The surface this nanobody covers is an exposed strand and the neighbouring helices of the UPF0235 protein HQN60_08610 from Deefgea. All structures and binding effects described here come from computer modelling, not from experiment.

Target: MAHNRWFTQNGTTLTLRLHVQASGKKTECIGYYGDALKIRVATPPVSHKMNVCLVTWLADQFGVRPQQVGLNSGENSQNKVFTITGSKVSPEKLNPA

Starting nanobody: QVQLQESGGGLVQAGGSLRLSCAASERTDYLFAMGWFRQAPGREREFLAQIRLFDGITYYAESVKDRTTISRDNAKNTVYLEMNNLNADDTGIYFCAATLFNGVGNSKYYQYWGQGTQVTVSS

The two are predicted to dock like this:
């Protein structure tokens, strides 16, 4: 259970592994990429814009304030790791169908 | 994009205290944390303190933790730094900074910086 492919949970903290692509019409899950959830982000391919968009989108998906979402790695990479603290929403809700 | 502005610098007597403010010009809702750094002439930027914005948890550099307090006022989008028992080694430019990163103590984690405010400690 703690070894779910794209997320892990330790106490009240979720750790999410994402693979991101810019230039979508909307921000959405579009599949898996290895051990990551694949997200198309509705921004130009500019690192700070993508990261801000991801913070706000994840906060909305997990029912938390954006300040509860932190970037752990991958500021300038397609492969990003985020933490979310205090969510009661299961990450499995985002699993691609 | 958030802009940060420090205030409260100036000349302080040795043994005295500083109290700095950092006002954010607009929304801080996407920021993970804010913090303070300082830089003495000819030296690299030194981490002083960080406050995590969603719950107020604080982190301090070991060298200053016993005399330093970081705090915030969410209603005013303002973060404060207090430091007591100042000495000449505390002279420098003090910077407010903000980050999206869940990381502490390194200037590389911070994406947004104020222009800095000079603090000069006289003996």

Residues are numbered sequentially along each chain, not by an antibody convention. Each step mutates the incumbent, the best design so far, and is compared with it.

Step 1. Binder Phe32, in CDR1, rests on target Val69 and Gly70. What does Phe32Ile do?

Prediction: The modelled interface deteriorates, and the variant cannot be placed reliably. Glycine leaves the strand exposed, and a flat ring probably covers it better than a branched side chain.

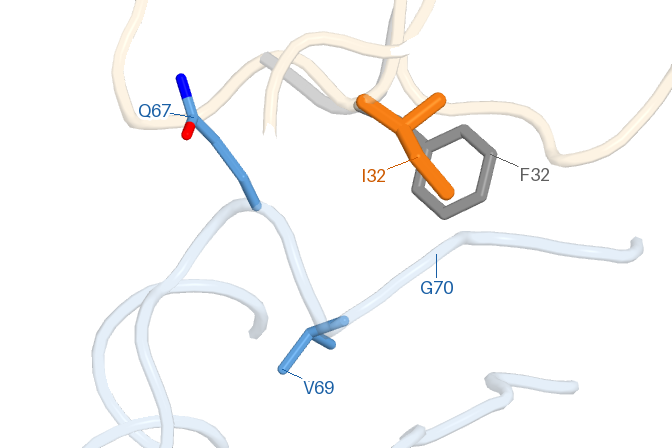
Phe32Ile near target Val69 and Gly70, with the old side chain gray, the new one orange and target residues blue. The close-ups each come from a single predicted structure, whose polar contacts are dashed; the text goes by what most predictions agree on, which may be fewer bonds.

Step 2. Binder Leu100, in CDR3, packs against target Asn51 and forms a backbone hydrogen bond with target Leu71. How does Leu100Gln fare?

Prediction: It is a poorer predicted binder, with an uncertain pose. Glutamine can make the same backbone bond, so the likely cost is a polar amide replacing nonpolar packing.

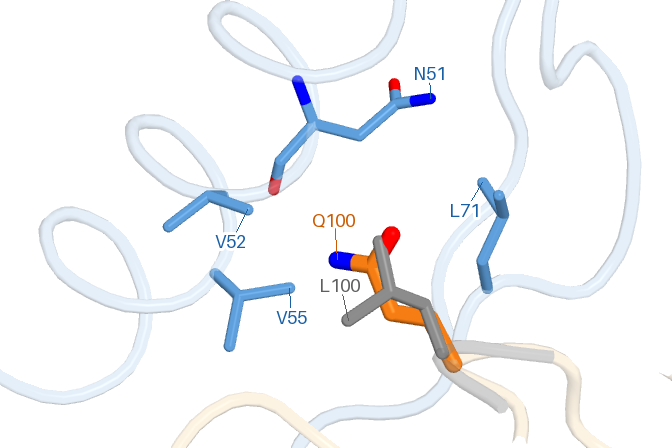
Leu100Gln near target Asn51, Val52, Val55 and Leu71.

Step 3. Binder Asn102, in CDR3, lies against target Gly70, hydrogen-bonds to Asn72 and pairs backbones with Leu71. What follows from Asn102Met?

Prediction: Predicted binding is much weaker, and no dependable pose emerges. Methionine is longer and lacks the amide, so it presumably fits poorly and forfeits the bond to Asn72.

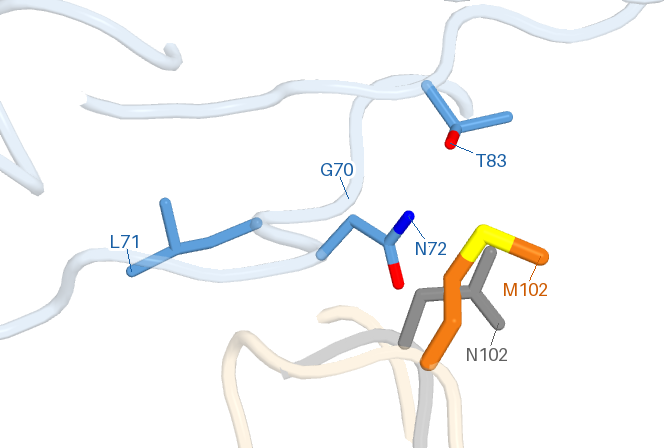
Asn102Met near target Gly70, Leu71, Asn72 and Thr83.

Step 4. Binder Phe54, in CDR2, leans on target Gln67, Gln68 and Thr85. What is the effect of Phe54Asn?

Prediction: The mutation is predicted to diminish binding sharply, leaving the placement in doubt. Even polar neighbours offer surfaces for a ring to pack against, which a small amide probably cannot span.

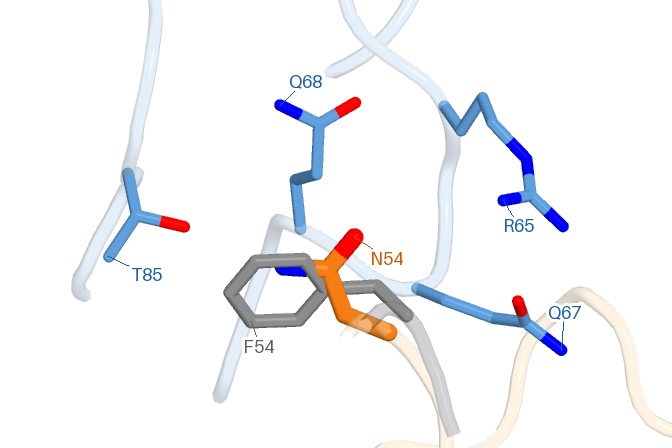
Phe54Asn near target Gln67, Gln68 and Thr85.

Step 5. Binder Tyr112, in CDR3, only grazes target Val52. What happens with Tyr112Leu?

Prediction: The modelled interaction gets weaker. Leucine keeps no consistent contact with the target. So light an original contact hardly explains the loss; the tyrosine may support its loop or reach nearby target His48.

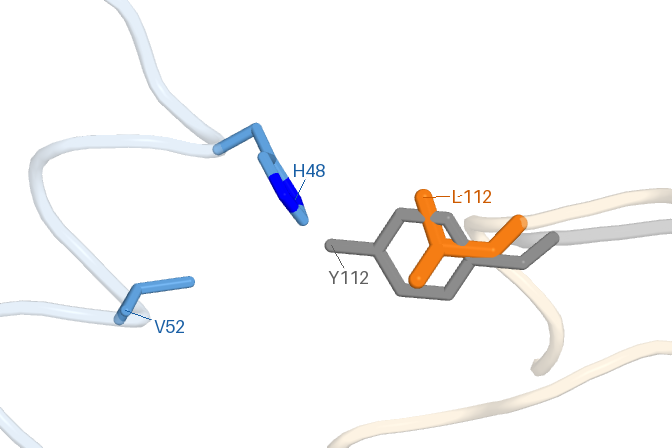
Tyr112Leu near target His48 and Val52.

Step 6. Binder Phe101, in CDR3, packs against target Leu71, Asn72 and Glu75. How does Phe101Tyr compare?

Prediction: Predicted binding is about the same, and the incumbent stays. Tyrosine keeps the packing and adds a hydrogen bond to the Glu75 backbone, while binder Leu100 loses touch with target Asn51. Gain and loss may cancel.

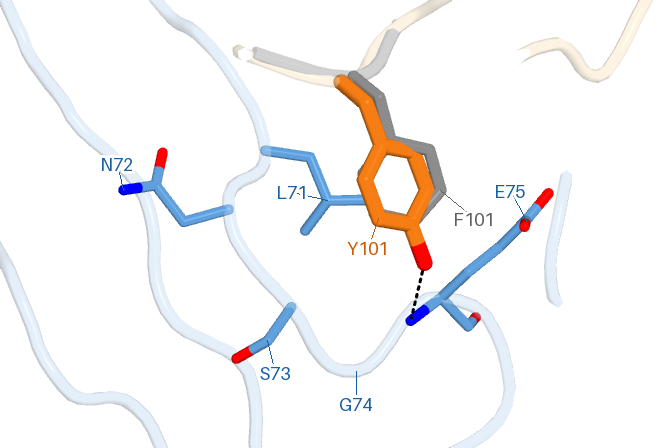
Phe101Tyr near target Leu71, Asn72 and Glu75.

Step 7. Binder Phe54 still sits against target Gln67, Gln68 and Thr85. What does Phe54Tyr do?

Prediction: The modelled interface is essentially unchanged, so the mutation is not kept. Tyrosine touches the same residues, suggesting that the ring does the work and the hydroxyl is merely tolerated.

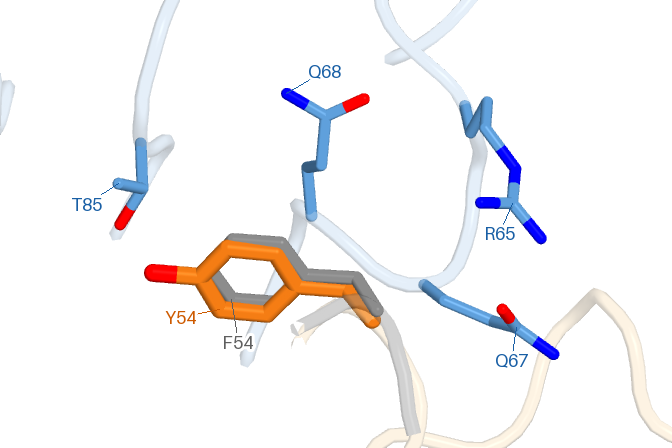
Phe54Tyr near target Gln67, Gln68 and Thr85.

Step 8. Binder Phe32 covers target Val69 and Gly70, while binder Leu100 touches Asn51 and bonds to the Leu71 backbone. What comes of Phe32Tyr and Leu100Ile together?

Prediction: The modelled interface improves, and this variant becomes the incumbent. Tyr32 packs as before, and Ile100 keeps the backbone bond but not the Asn51 contact. Binder Thr28 also loses its hydrogen bond to target Gln67, binder Phe101 its packing on Asn72, and binder Gln111 its packing on Glu75. These contacts do not explain the gain, and neither mutation can be credited alone.

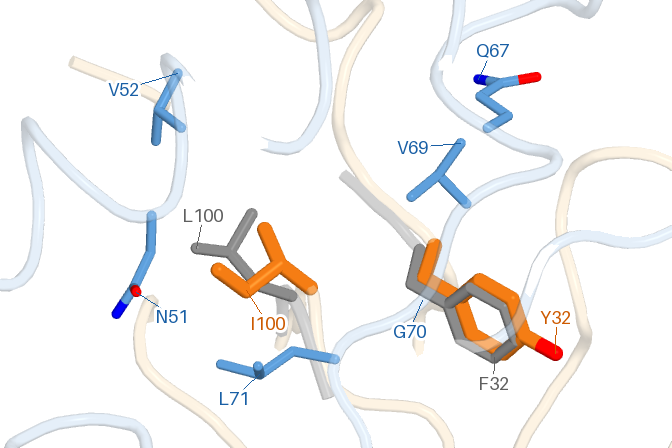
Phe32Tyr and Leu100Ile near target Asn51, Val69, Gly70 and Leu71.

Step 9. Binder Ile100 pairs its backbone with target Leu71. What is the effect of Ile100Arg?

Prediction: This is a far poorer predicted binder, without a trustworthy pose. A long, charged side chain is probably hard to accommodate beside target Val52, Val55 and Leu71.

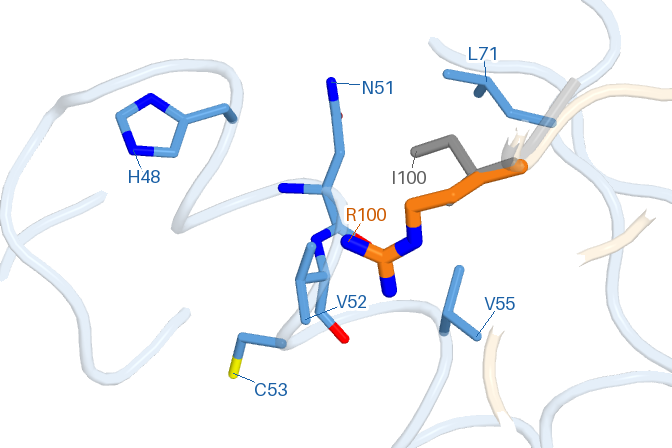
Ile100Arg, overlaid on the earlier design's pose, near target Asn51, Val52, Val55 and Leu71.

Step 10. Binder Ile100 still holds its backbone bond to target Leu71. How does Ile100Gln fare?

Prediction: The modelled interaction gets much weaker, and the placement is again uncertain. Glutamine is uncharged, so together with steps 2 and 9 this suggests the site disfavors polar side chains generally.

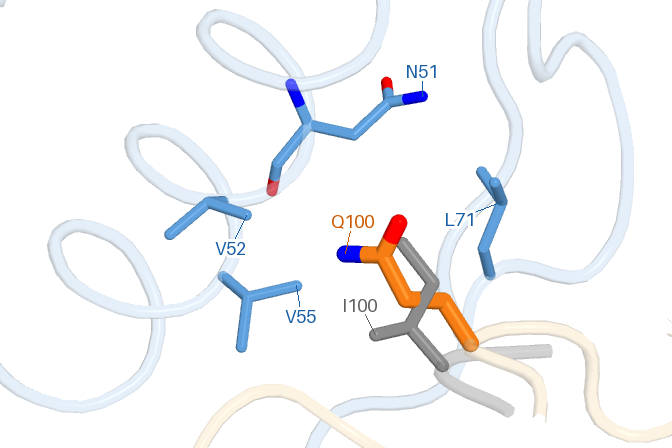
Ile100Gln near target Asn51, Val52, Val55 and Leu71.

Step 11. Binder Tyr30, in CDR1, rests against target Val52. What happens with Tyr30Phe?

Prediction: The mutation is predicted to boost binding and joins the incumbent. Phenylalanine keeps the Val52 contact. The hydroxyl had no evident partner on the target, so removing it may suit this largely nonpolar patch.

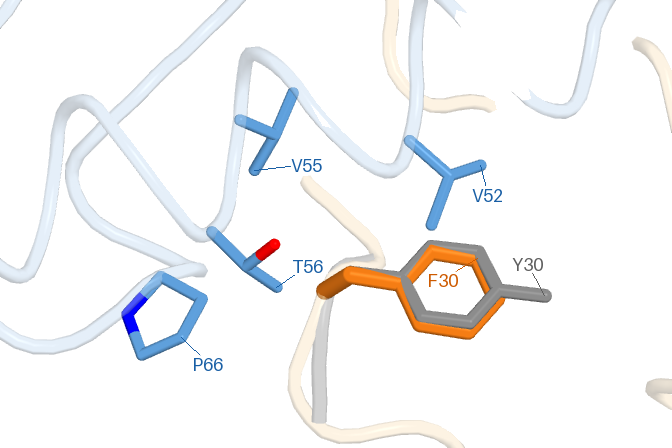
Tyr30Phe near target Val52, Val55, Thr56 and Pro66.

Step 12. Binder Asp29, in CDR1, forms a backbone hydrogen bond with target Gln67. Binder Asn102 touches Gly70, pairs with Leu71 and now hydrogen-bonds to Thr83 as well as Asn72. What do Asp29Leu and Asn102Ala do together?

Prediction: The modelled interface deteriorates severely, with no reliable pose. Losing the Asn102 amide is a plausible cause, as in step 3, but Asp29Leu may contribute too.

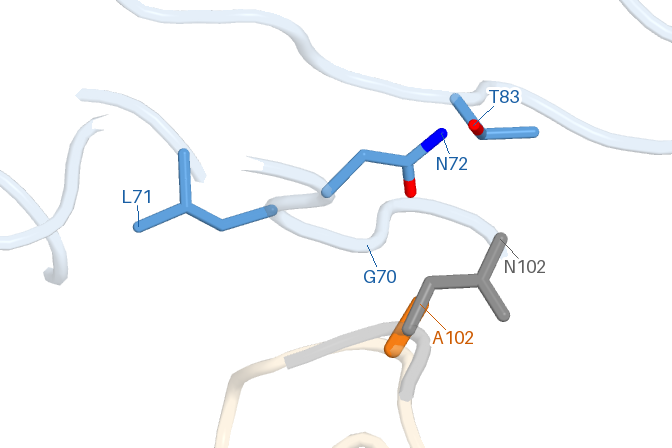
Asn102Ala near target Gly70, Leu71, Asn72 and Thr83.

Step 13. Binder Leu31, in CDR1, just brushes target Gln67, and binder Phe101 packs against Leu71 and Glu75. What comes of Leu31Met with Phe101Tyr?

Prediction: Predicted binding is far weaker. Met31 still brushes Gln67, and Tyr101 keeps its packing and adds a hydrogen bond to Glu75, so the contacts offer no explanation. The neutral result of step 6 casts suspicion on Leu31Met, although that step used a different incumbent.

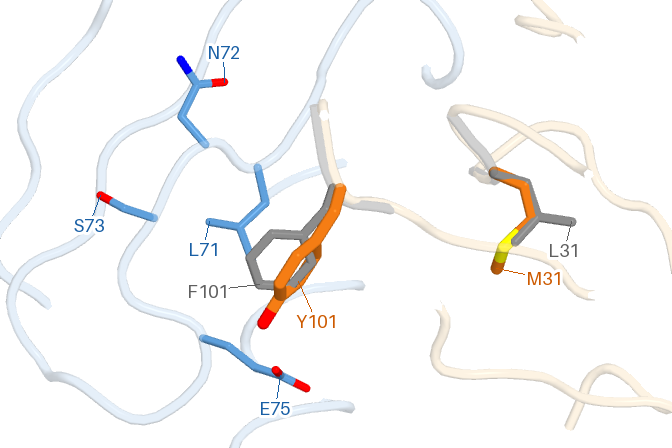
Leu31Met and Phe101Tyr, with target Leu71, Asn72 and Glu75.

Step 14. Binder Phe54 continues to pack against target Gln67, Gln68 and Thr85. How does Phe54Leu compare?

Prediction: The variant is a much poorer predicted binder, and its position is unresolved. With leucine and asparagine disfavored but tyrosine tolerated, the site seems to need an aromatic ring, not just a hydrophobic group.

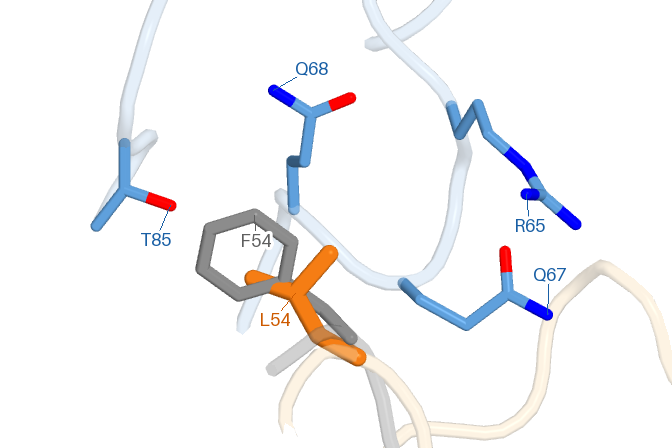
Phe54Leu near target Gln67, Gln68 and Thr85.

Step 15. Binder Leu31 makes only glancing contact with target Gln67. What does Leu31Pro do?

Prediction: It is predicted to diminish binding greatly. Proline still grazes Gln67, but binder Asn102 no longer packs against target Gly70. Leu31 may help shape the binding loops, a role that proline, and perhaps methionine, would disturb.

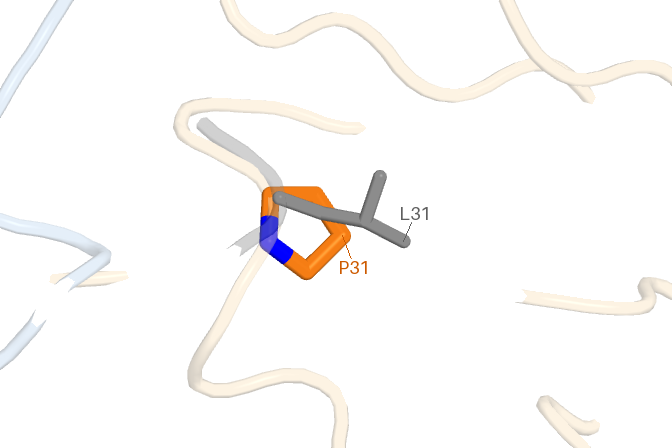
Leu31Pro, with no target residue close enough to be drawn.

Step 16. Binder Phe101 lies against target Leu71 and Glu75. What follows from Phe101Met?

Prediction: The modelled interaction gets stronger, and the mutation is kept. Methionine retains the packing, while binder Asn102 gains packing against target Asn72 and binder Gln111 gains a hydrogen bond to Glu75. A flexible chain may let its neighbours settle better than either ring does.

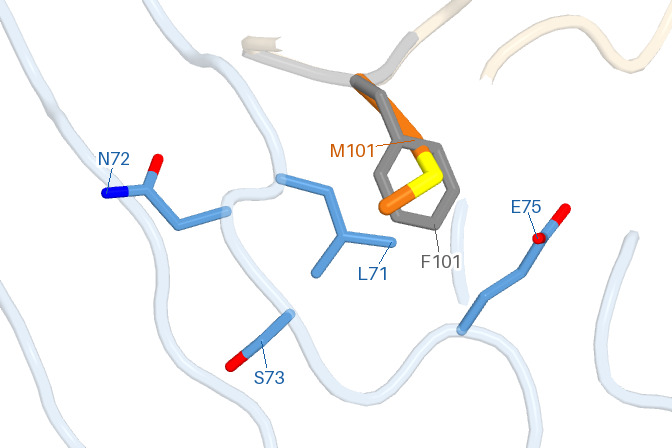
Phe101Met near target Leu71, Asn72 and Glu75.

The best design overall carries Tyr30Phe, Phe32Tyr, Leu100Ile and Phe101Met, and is a far better predicted binder than the starting nanobody. In its confidently modelled interface, binder Ile100 does pack against target Asn51, and binder Tyr112 packs against and hydrogen-bonds to target His48.

Final nanobody: QVQLQESGGGLVQAGGSLRLSCAASERTDFLYAMGWFRQAPGREREFLAQIRLFDGITYYAESVKDRTTISRDNAKNTVYLEMNNLNADDTGIYFCAATIMNGVGNSKYYQYWGQGTQVTVSS

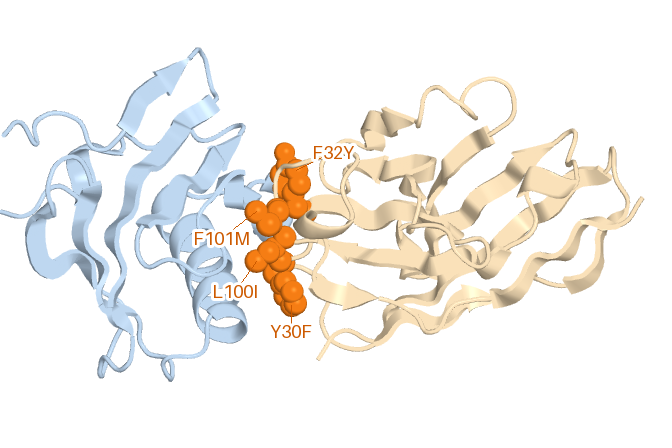
The whole final complex, with the target pale blue, the binder pale orange and the mutated side chains as orange spheres.

For this target, the predictions favor a CDR3 that pairs with the Leu71 backbone through binder positions 100 and 102. They favor isoleucine or leucine at 100, flexible methionine at 101 against target Leu71 and Glu75, and asparagine at 102 to bond with target Asn72. Around that core they favor aromatic binder residues: phenylalanine at 30 on Val52, a ring at 32 over Val69 and Gly70, a ring at 54 against Gln67, Gln68 and Thr85, and tyrosine at 112 beside His48. They argue against polar or charged side chains at 100, giving up those rings or Asn102, and disturbing Leu31, however little it touches the target.